Reading the edits to a minibinder against a cupin domain-containing protein

The target is a cupin domain-containing protein from Bacteroidota.

Target sequence: MSKFLKNLCSQERNISLNSQFKITTLLFLCLMGCKNKTTIPDPLQAGWNNQSVCVVVEDNPKIRVLKCTFPPGVGHERHYHAAHFGYTIKGSKFRIKDTTGTREIDVPTGTEFYNEGIEWHEVLNIGDSIAEFLIIEPKTNSDK

Starting minibinder sequence: GGGEEEEYTLRTMLLFFLLHMAIAEYIRRTVRRYYRRRGYSRREAEEAAQATIMAVALLFLLL

Folding the sequences together gives this model.
Amino acid sequence: MSKFLKNLCSQERNISLNSQFKITTLLFLCLMGCKNKTTIPDPLQAGWNNQSVCVVVEDNPKIRVLKCTFPPGVGHERHYHAAHFGYTIKGSKFRIKDTTGTREIDVPTGTEFYNEGIEWHEVLNIGDSIAEFLIIEPKTNSDK
Amino acid sequence: GGGEEEEYTLRTMLLFFLLHMAIAEYIRRTVRRYYRRRGYSRREAEEAAQATIMAVALLFLLL
Repeated sequence: MSKFLKNLCSQERNISLNSQFKITTLLFLCLMGCKNKTTIPDPLQAGWNNQSVCVVVEDNPKIRVLKCTFPPGVGHERHYHAAHFGYTIKGSKFRIKDTTGTREIDVPTGTEFYNEGIEWHEVLNIGDSIAEFLIIEPKTNSDK
Repeated sequence: GGGEEEEYTLRTMLLFFLLHMAIAEYIRRTVRRYYRRRGYSRREAEEAAQATIMAVALLFLLL
């Protein structure tokens, strides 16, 4: 009798503890599954009308190099950049939208730039020539 | 007041939640690092990490 009752109490306590863990797991899954917004894509993942605008020229442990091409009226949907160096192979006029607003600028052939990173931007070739850029992304030993 | 069992239950569930968070953070860092080193985008690495966390949590339900 006493041993049987002790076993029943132990079983009930174990079931209750297991139930507590599984309830916590279900709550955790709900919290993780309710996250809004996918992460902002990188330049290779982002495209224009479901088509890629960049191709990989080089990808090794030290650098990734992209060549991105924009015919007139083609842009690059919202994306982020890590630290990168850019070179304008062929320029055009661009509309650029970022966290600070929207601007329209001429980007001459041969323009070079370095940026530590861009949280996000969207660009559109509003000129009448095909634009082309080389984007050089250094890789680090630690993922900063 | 009330019962010590209610206090133990709340403390136990809090500890379980903290354990889930710790395991998830470990998985996220590990999986993200793995994929980023192999040239995958930040998005792909984050998606893989999230999927792994969800898969592990689902396995916890089956045990």

All structures and binding effects described here are computed predictions and should not be taken as experimental measurements.

What does F17L, in the binder's first helix, do to the starting design?

Result: The predicted effect is neutral. The edit trades an aromatic ring for a smaller, branched hydrophobic side chain. Neither the starting design nor the variant settles into a reliable position on the target, so there are no contacts to compare. The starting design remains the template, the best design so far and the one that receives the next edit.

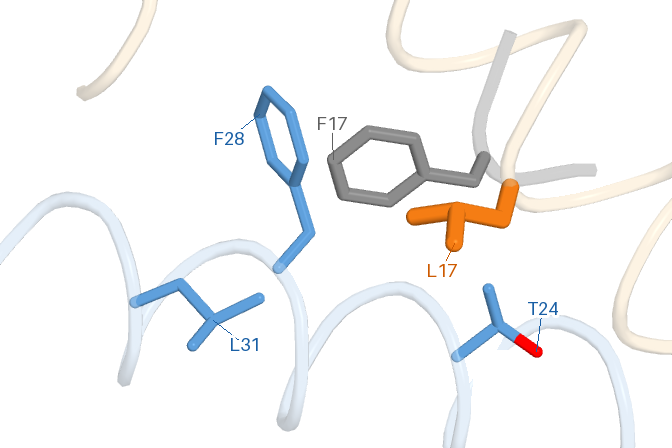
Close-up of F17L with target T24, F28 and L31, showing the old side chain in gray, the new one in orange and target residues in blue. Dashes in these pictures mark polar contacts in a single prediction; some don't hold up in repeat predictions, and the text doesn't count them.

How does E44S, in the binder's second helix, compare with the template?

Result: It is predicted to be tolerated, with no gain. Serine removes a negative charge and shortens the side chain, but the binder's placement stays uncertain. The edit is not kept.

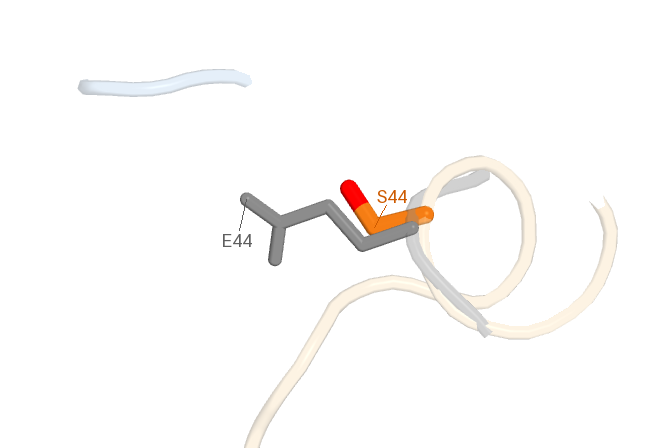
Close-up of E44S, with no target residue near enough to draw.

What happens with E46A, two residues further along that helix?

Result: The edit is computed to be neutral. Alanine generally suits a helix, yet putting it in place of this acidic residue yields no dependable binding arrangement. The template keeps E46.

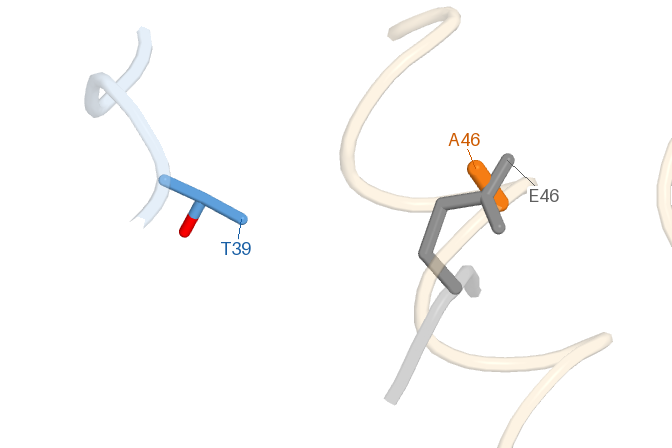
Close-up of E46A with target T39.

What is the effect of S41T, in the loop between the binder's helices?

Result: The prediction is essentially unchanged. Threonine keeps the hydroxyl group and adds a methyl, a modest change that leaves the docking unresolved. S41 stays.

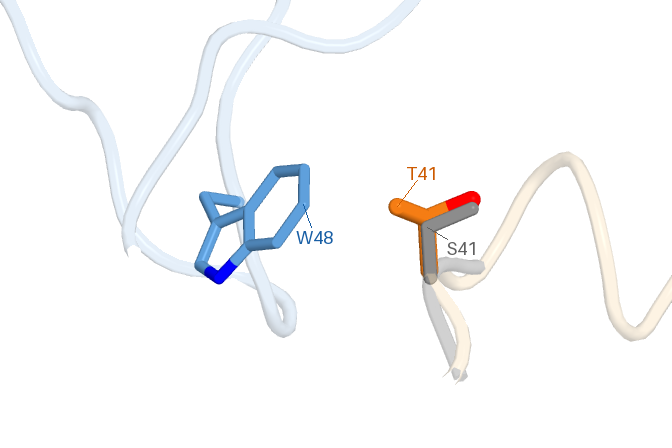
Close-up of S41T with target W48.

How does the design respond to L58N, near the end of the second helix?

Result: This edit is predicted to be tolerated and is not adopted. A polar amide replaces a hydrophobic side chain, which could be costly at a buried site. With no trustworthy model of either complex, however, the tie says little about burial.

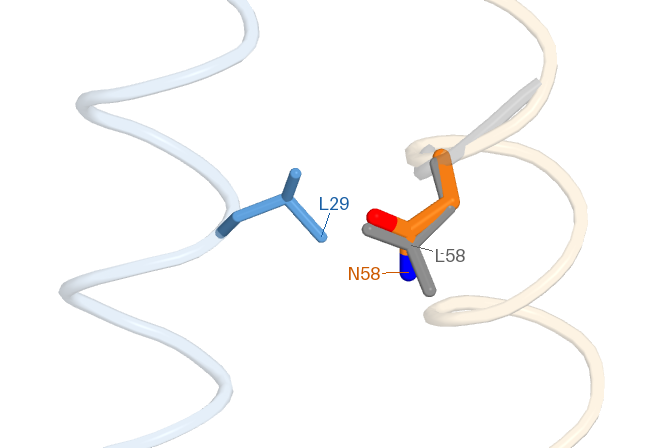
Close-up of L58N with target L29.

What follows from E46S in the second helix?

Result: The predicted effect is neutral, and the template stands. Serine, like alanine, removes the charge without giving the binder a defined place on the target.

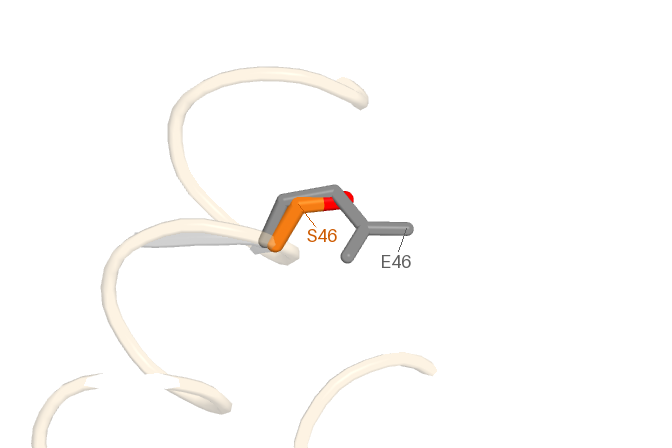
Close-up of E46S, with no target residue close enough to show.

What does R28K do in the first helix?

Result: It is computed to make no real difference and is set aside. Lysine retains the positive charge while giving up arginine's broad hydrogen-bonding group. No contacts can be assigned to either residue with confidence.

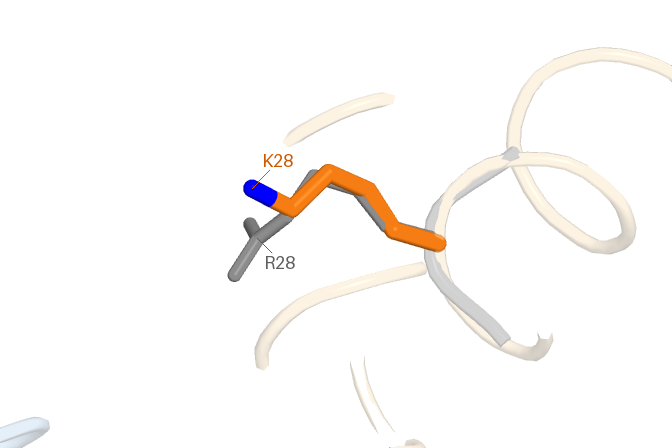
Close-up of R28K, with no target residue within drawing range.

How does F60M, near the binder's C-terminus, fare?

Result: The variant is predicted to be on a par with the template, which keeps F60. Methionine is hydrophobic like phenylalanine but more flexible, and the binding geometry remains unsettled with either.

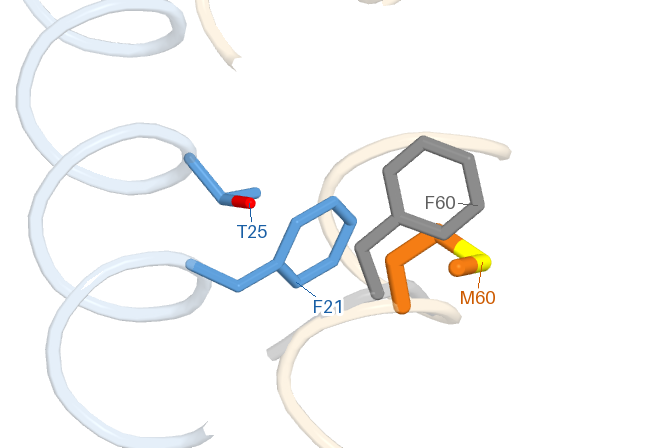
Close-up of F60M with target F21 and T25.

What comes of E44Q in the second helix?

Result: The computed effect is neutral. Glutamine has nearly the shape of glutamate without the charge. Neutralizing this position is not enough to anchor the template, and the edit is dropped.

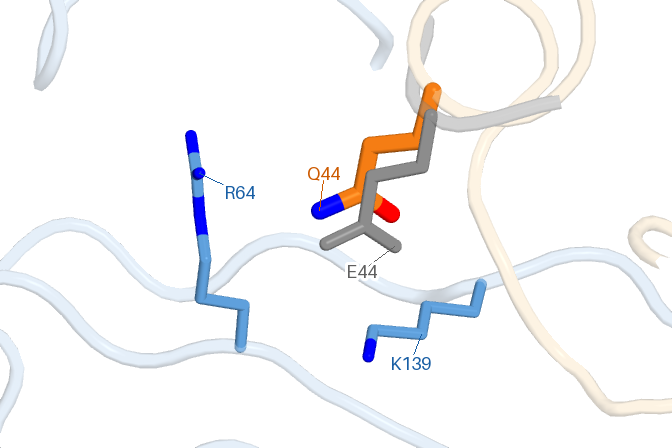
Close-up of E44Q with target R64 and K139.

What does the same substitution do at the start of the first helix, as E5Q?

Result: It is predicted to be tolerated, without advantage. E5 has no reliable contacts, whereas binder Q5 is modelled with a hydrogen bond to the backbone of target R13. An amide suits such a bond, but a new contact need not improve the design as a whole. E5 is retained.

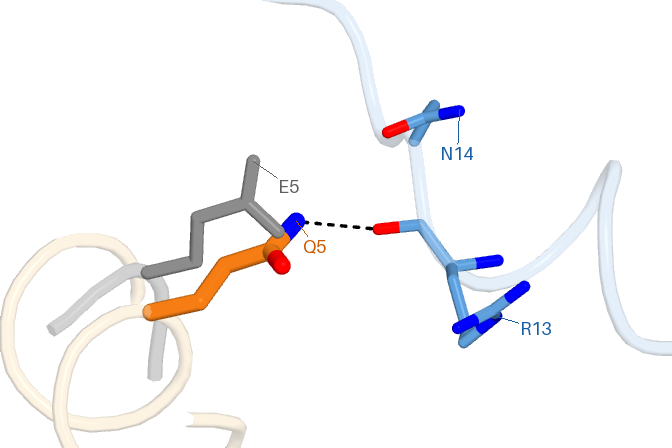
Close-up of E5Q with target R13 and N14.

What changes with S41R in the connecting loop?

Result: The predicted effect is negligible. A long, positive side chain could reach acidic groups that serine cannot, but no credible complex emerges. The template is unchanged.

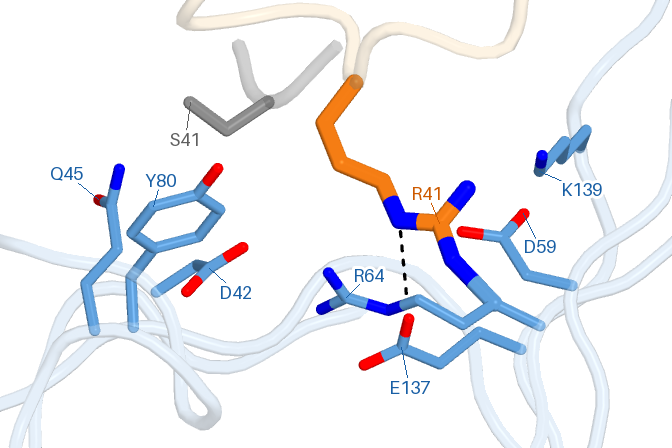
Close-up of S41R with target D42, Q45, D59, R64, Y80, E137 and K139.

What about E5K, a charge reversal in the first helix?

Result: This edit is computed to be neutral and is not carried forward. The binder's position is uncertain with either charge, so the comparison reveals no electrostatic preference here.

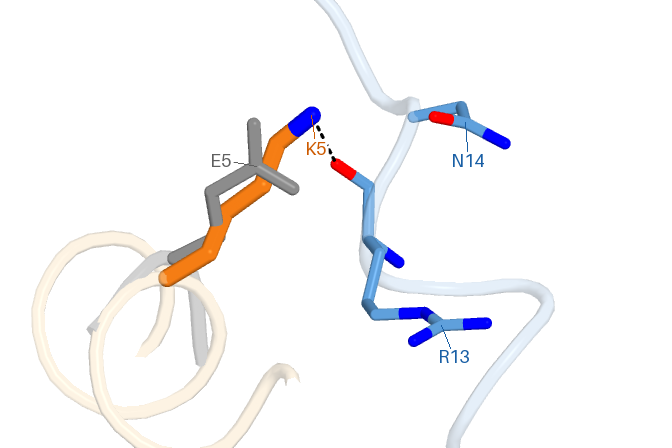
Close-up of E5K with target R13 and N14.

How does L61F, at the far end of the second helix, affect the design?

Result: It is predicted to be tolerated but no better, so L61 stays. The aromatic ring offers more hydrophobic surface, yet the model still cannot place the binder reliably.

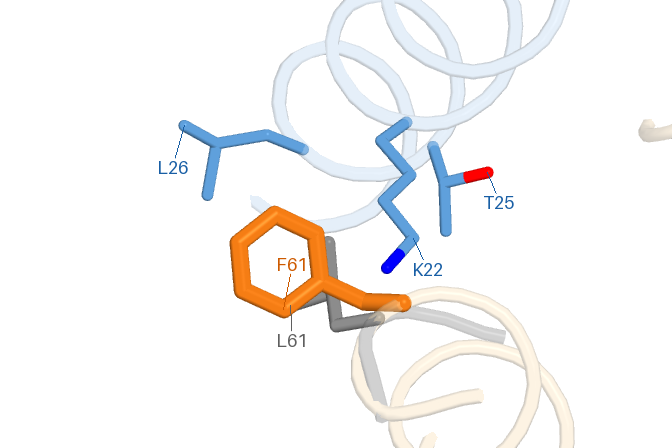
Close-up of L61F with target K22, T25 and L26.

What is the outcome of R43Q, near the start of the second helix?

Result: The predicted effect is strongly positive. The binder now takes up a defined position, with its Q43 resting against target R78. An arginine in that spot would bring two positive charges together. Glutamine is uncharged and still long enough to lie against R78, so relief of repulsion is a plausible explanation. This is an inference, since the earlier design offers no reliable contacts for comparison. The R43Q variant becomes the template.

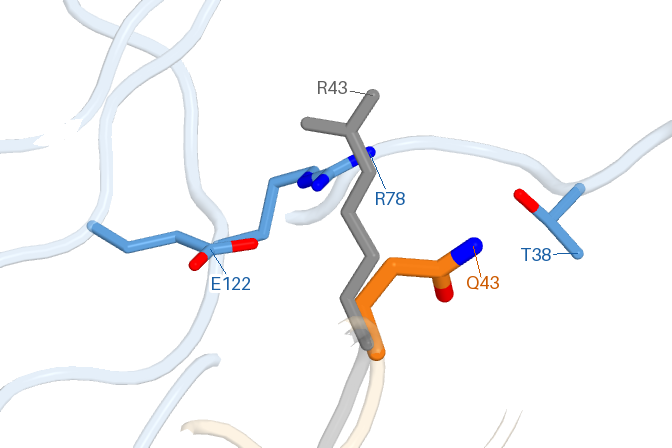
Close-up of R43Q with target T38, R78 and E122.

On this template, what does E44R do at the neighboring position?

Result: The edit is predicted to be damaging. Binder E44 lies against target K97 and forms a salt bridge with it, although it also sits close to the like-charged target E122. With R44, the defined binding position is lost. Arginine might have complemented E122, but it probably brings too much bulk and positive charge near target K97 and R78. The template keeps E44.

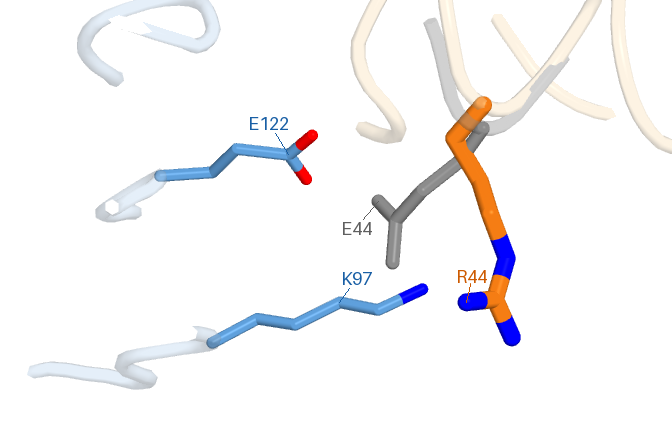
Close-up of E44R with target K97 and E122.

How does E44S fare when Q43 is present?

Result: It is computed to be highly favorable. The salt bridge from binder E44 to target K97 is gone, but so is the close approach to the negative charge of target E122. Binder S44 instead hydrogen-bonds to target R78, K97 and E122. A small, neutral hydroxyl can both donate and accept hydrogen bonds, which probably suits this patch of mixed charges better than either glutamate or arginine.

Nearby contacts appear as well. The backbone of binder R38 hydrogen-bonds to target R95, and binder R42 lies against target E77 and forms a salt bridge with it. The same edit made no difference on the starting design, which suggests that serine helps only once the R43Q edit lets this region dock. The template now carries R43Q+E44S.

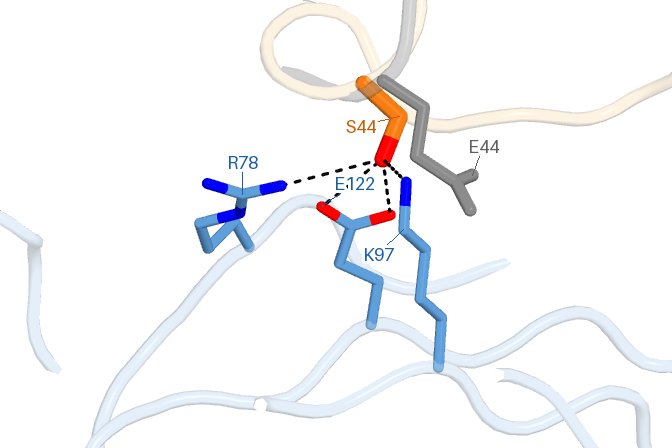
Close-up of E44S with target R78, K97 and E122.

What does F17L do in the first helix of this template?

Result: It is predicted to be tolerated, with no benefit. Binder F17 contacts target T24, F28 and L31. The smaller leucine keeps T24 and F28 but no longer reaches L31, and binder M21 loses its contact with target F28. The remaining hydrophobic packing appears to be sufficient. F17 stays in the template.

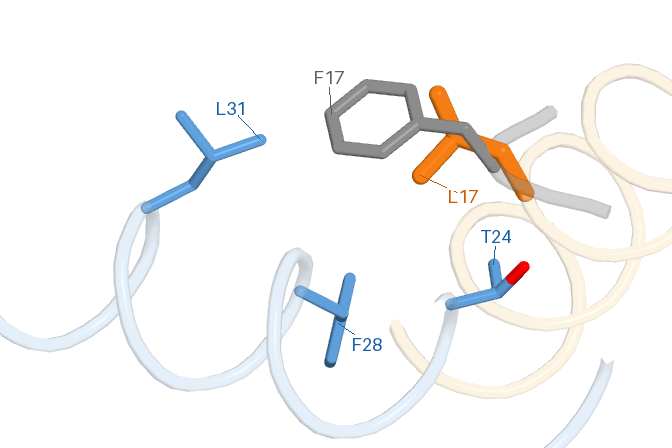
Close-up of F17L with target T24, F28 and L31.

And what is the effect of F60L, near the end of the second helix?

Result: The predicted effect is neutral. Binder L60 sits against target F21, as F60 does, and adds a backbone hydrogen bond with target K22. Elsewhere, binder R42 loses its salt bridge with target E77, a distant change that the local contacts do not explain. The gain and the loss may offset each other, and an aromatic ring seems unnecessary here. The edit is not kept.

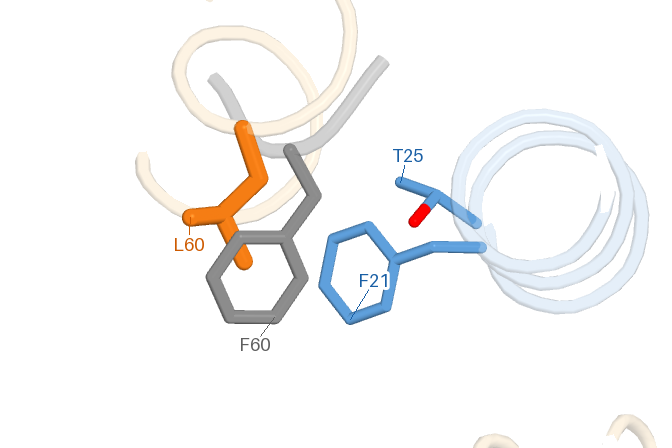
Close-up of F60L with target F21 and T25.

The best design overall is R43Q+E44S, which is predicted to be far better than the starting design and has a confidently modelled interface.

Final sequence: GGGEEEEYTLRTMLLFFLLHMAIAEYIRRTVRRYYRRRGYSRQSAEEAAQATIMAVALLFLLL

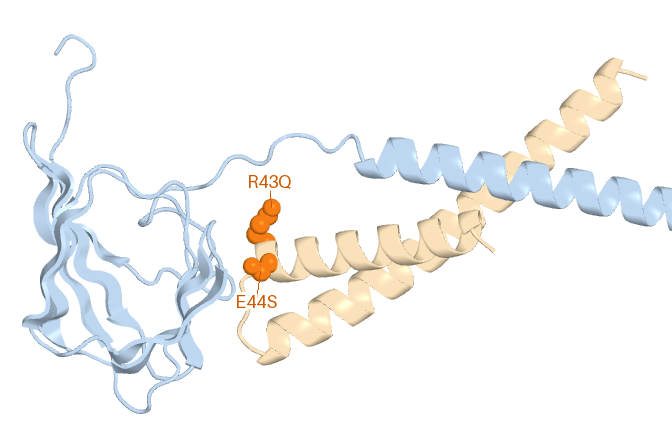
The whole final complex, with the target in pale blue, the binder in pale orange and the side chains that differ from the start as orange spheres.

The predictions favor a binder that serves two different surfaces of this target. One is the largely hydrophobic helical stretch from target Q20 to M32. From the binder's first helix, T9, M13 and F16 cover target Q20, while F17, H20, M21 and A24 gather around target F28, and H20 also hydrogen-bonds to target T25. From the second helix, I53, M54, A57, F60 and L61 together cover target F21, L26, F28, L29 and M32. Mostly nonpolar side chains fit this surface, and leucine is predicted to serve about as well as phenylalanine at binder position 17 or 60.

The other surface is the charged patch formed by target E77, R78, R95, K97 and E122, where the predicted gains arise. It favors an uncharged residue such as glutamine at binder position 43, beside target R78, and a small hydrogen-bonding residue such as serine at 44. Around them, binder R36 and R42 pair with target E77, binder E47 pairs with target R78, binder Y40 rests on target R95 and binder S41 hydrogen-bonds to target E122. These supporting roles are read from the final model and are not tested by edits to the docked design.

The predictions argue against arginine at binder position 43 or 44, and prefer serine to glutamate at 44 even at the cost of a salt bridge. Charged side chains appear to fit where they face an opposite charge, and neutral polar ones where both signs meet. An edit that looks neutral before the binder has a defined position may matter greatly afterward.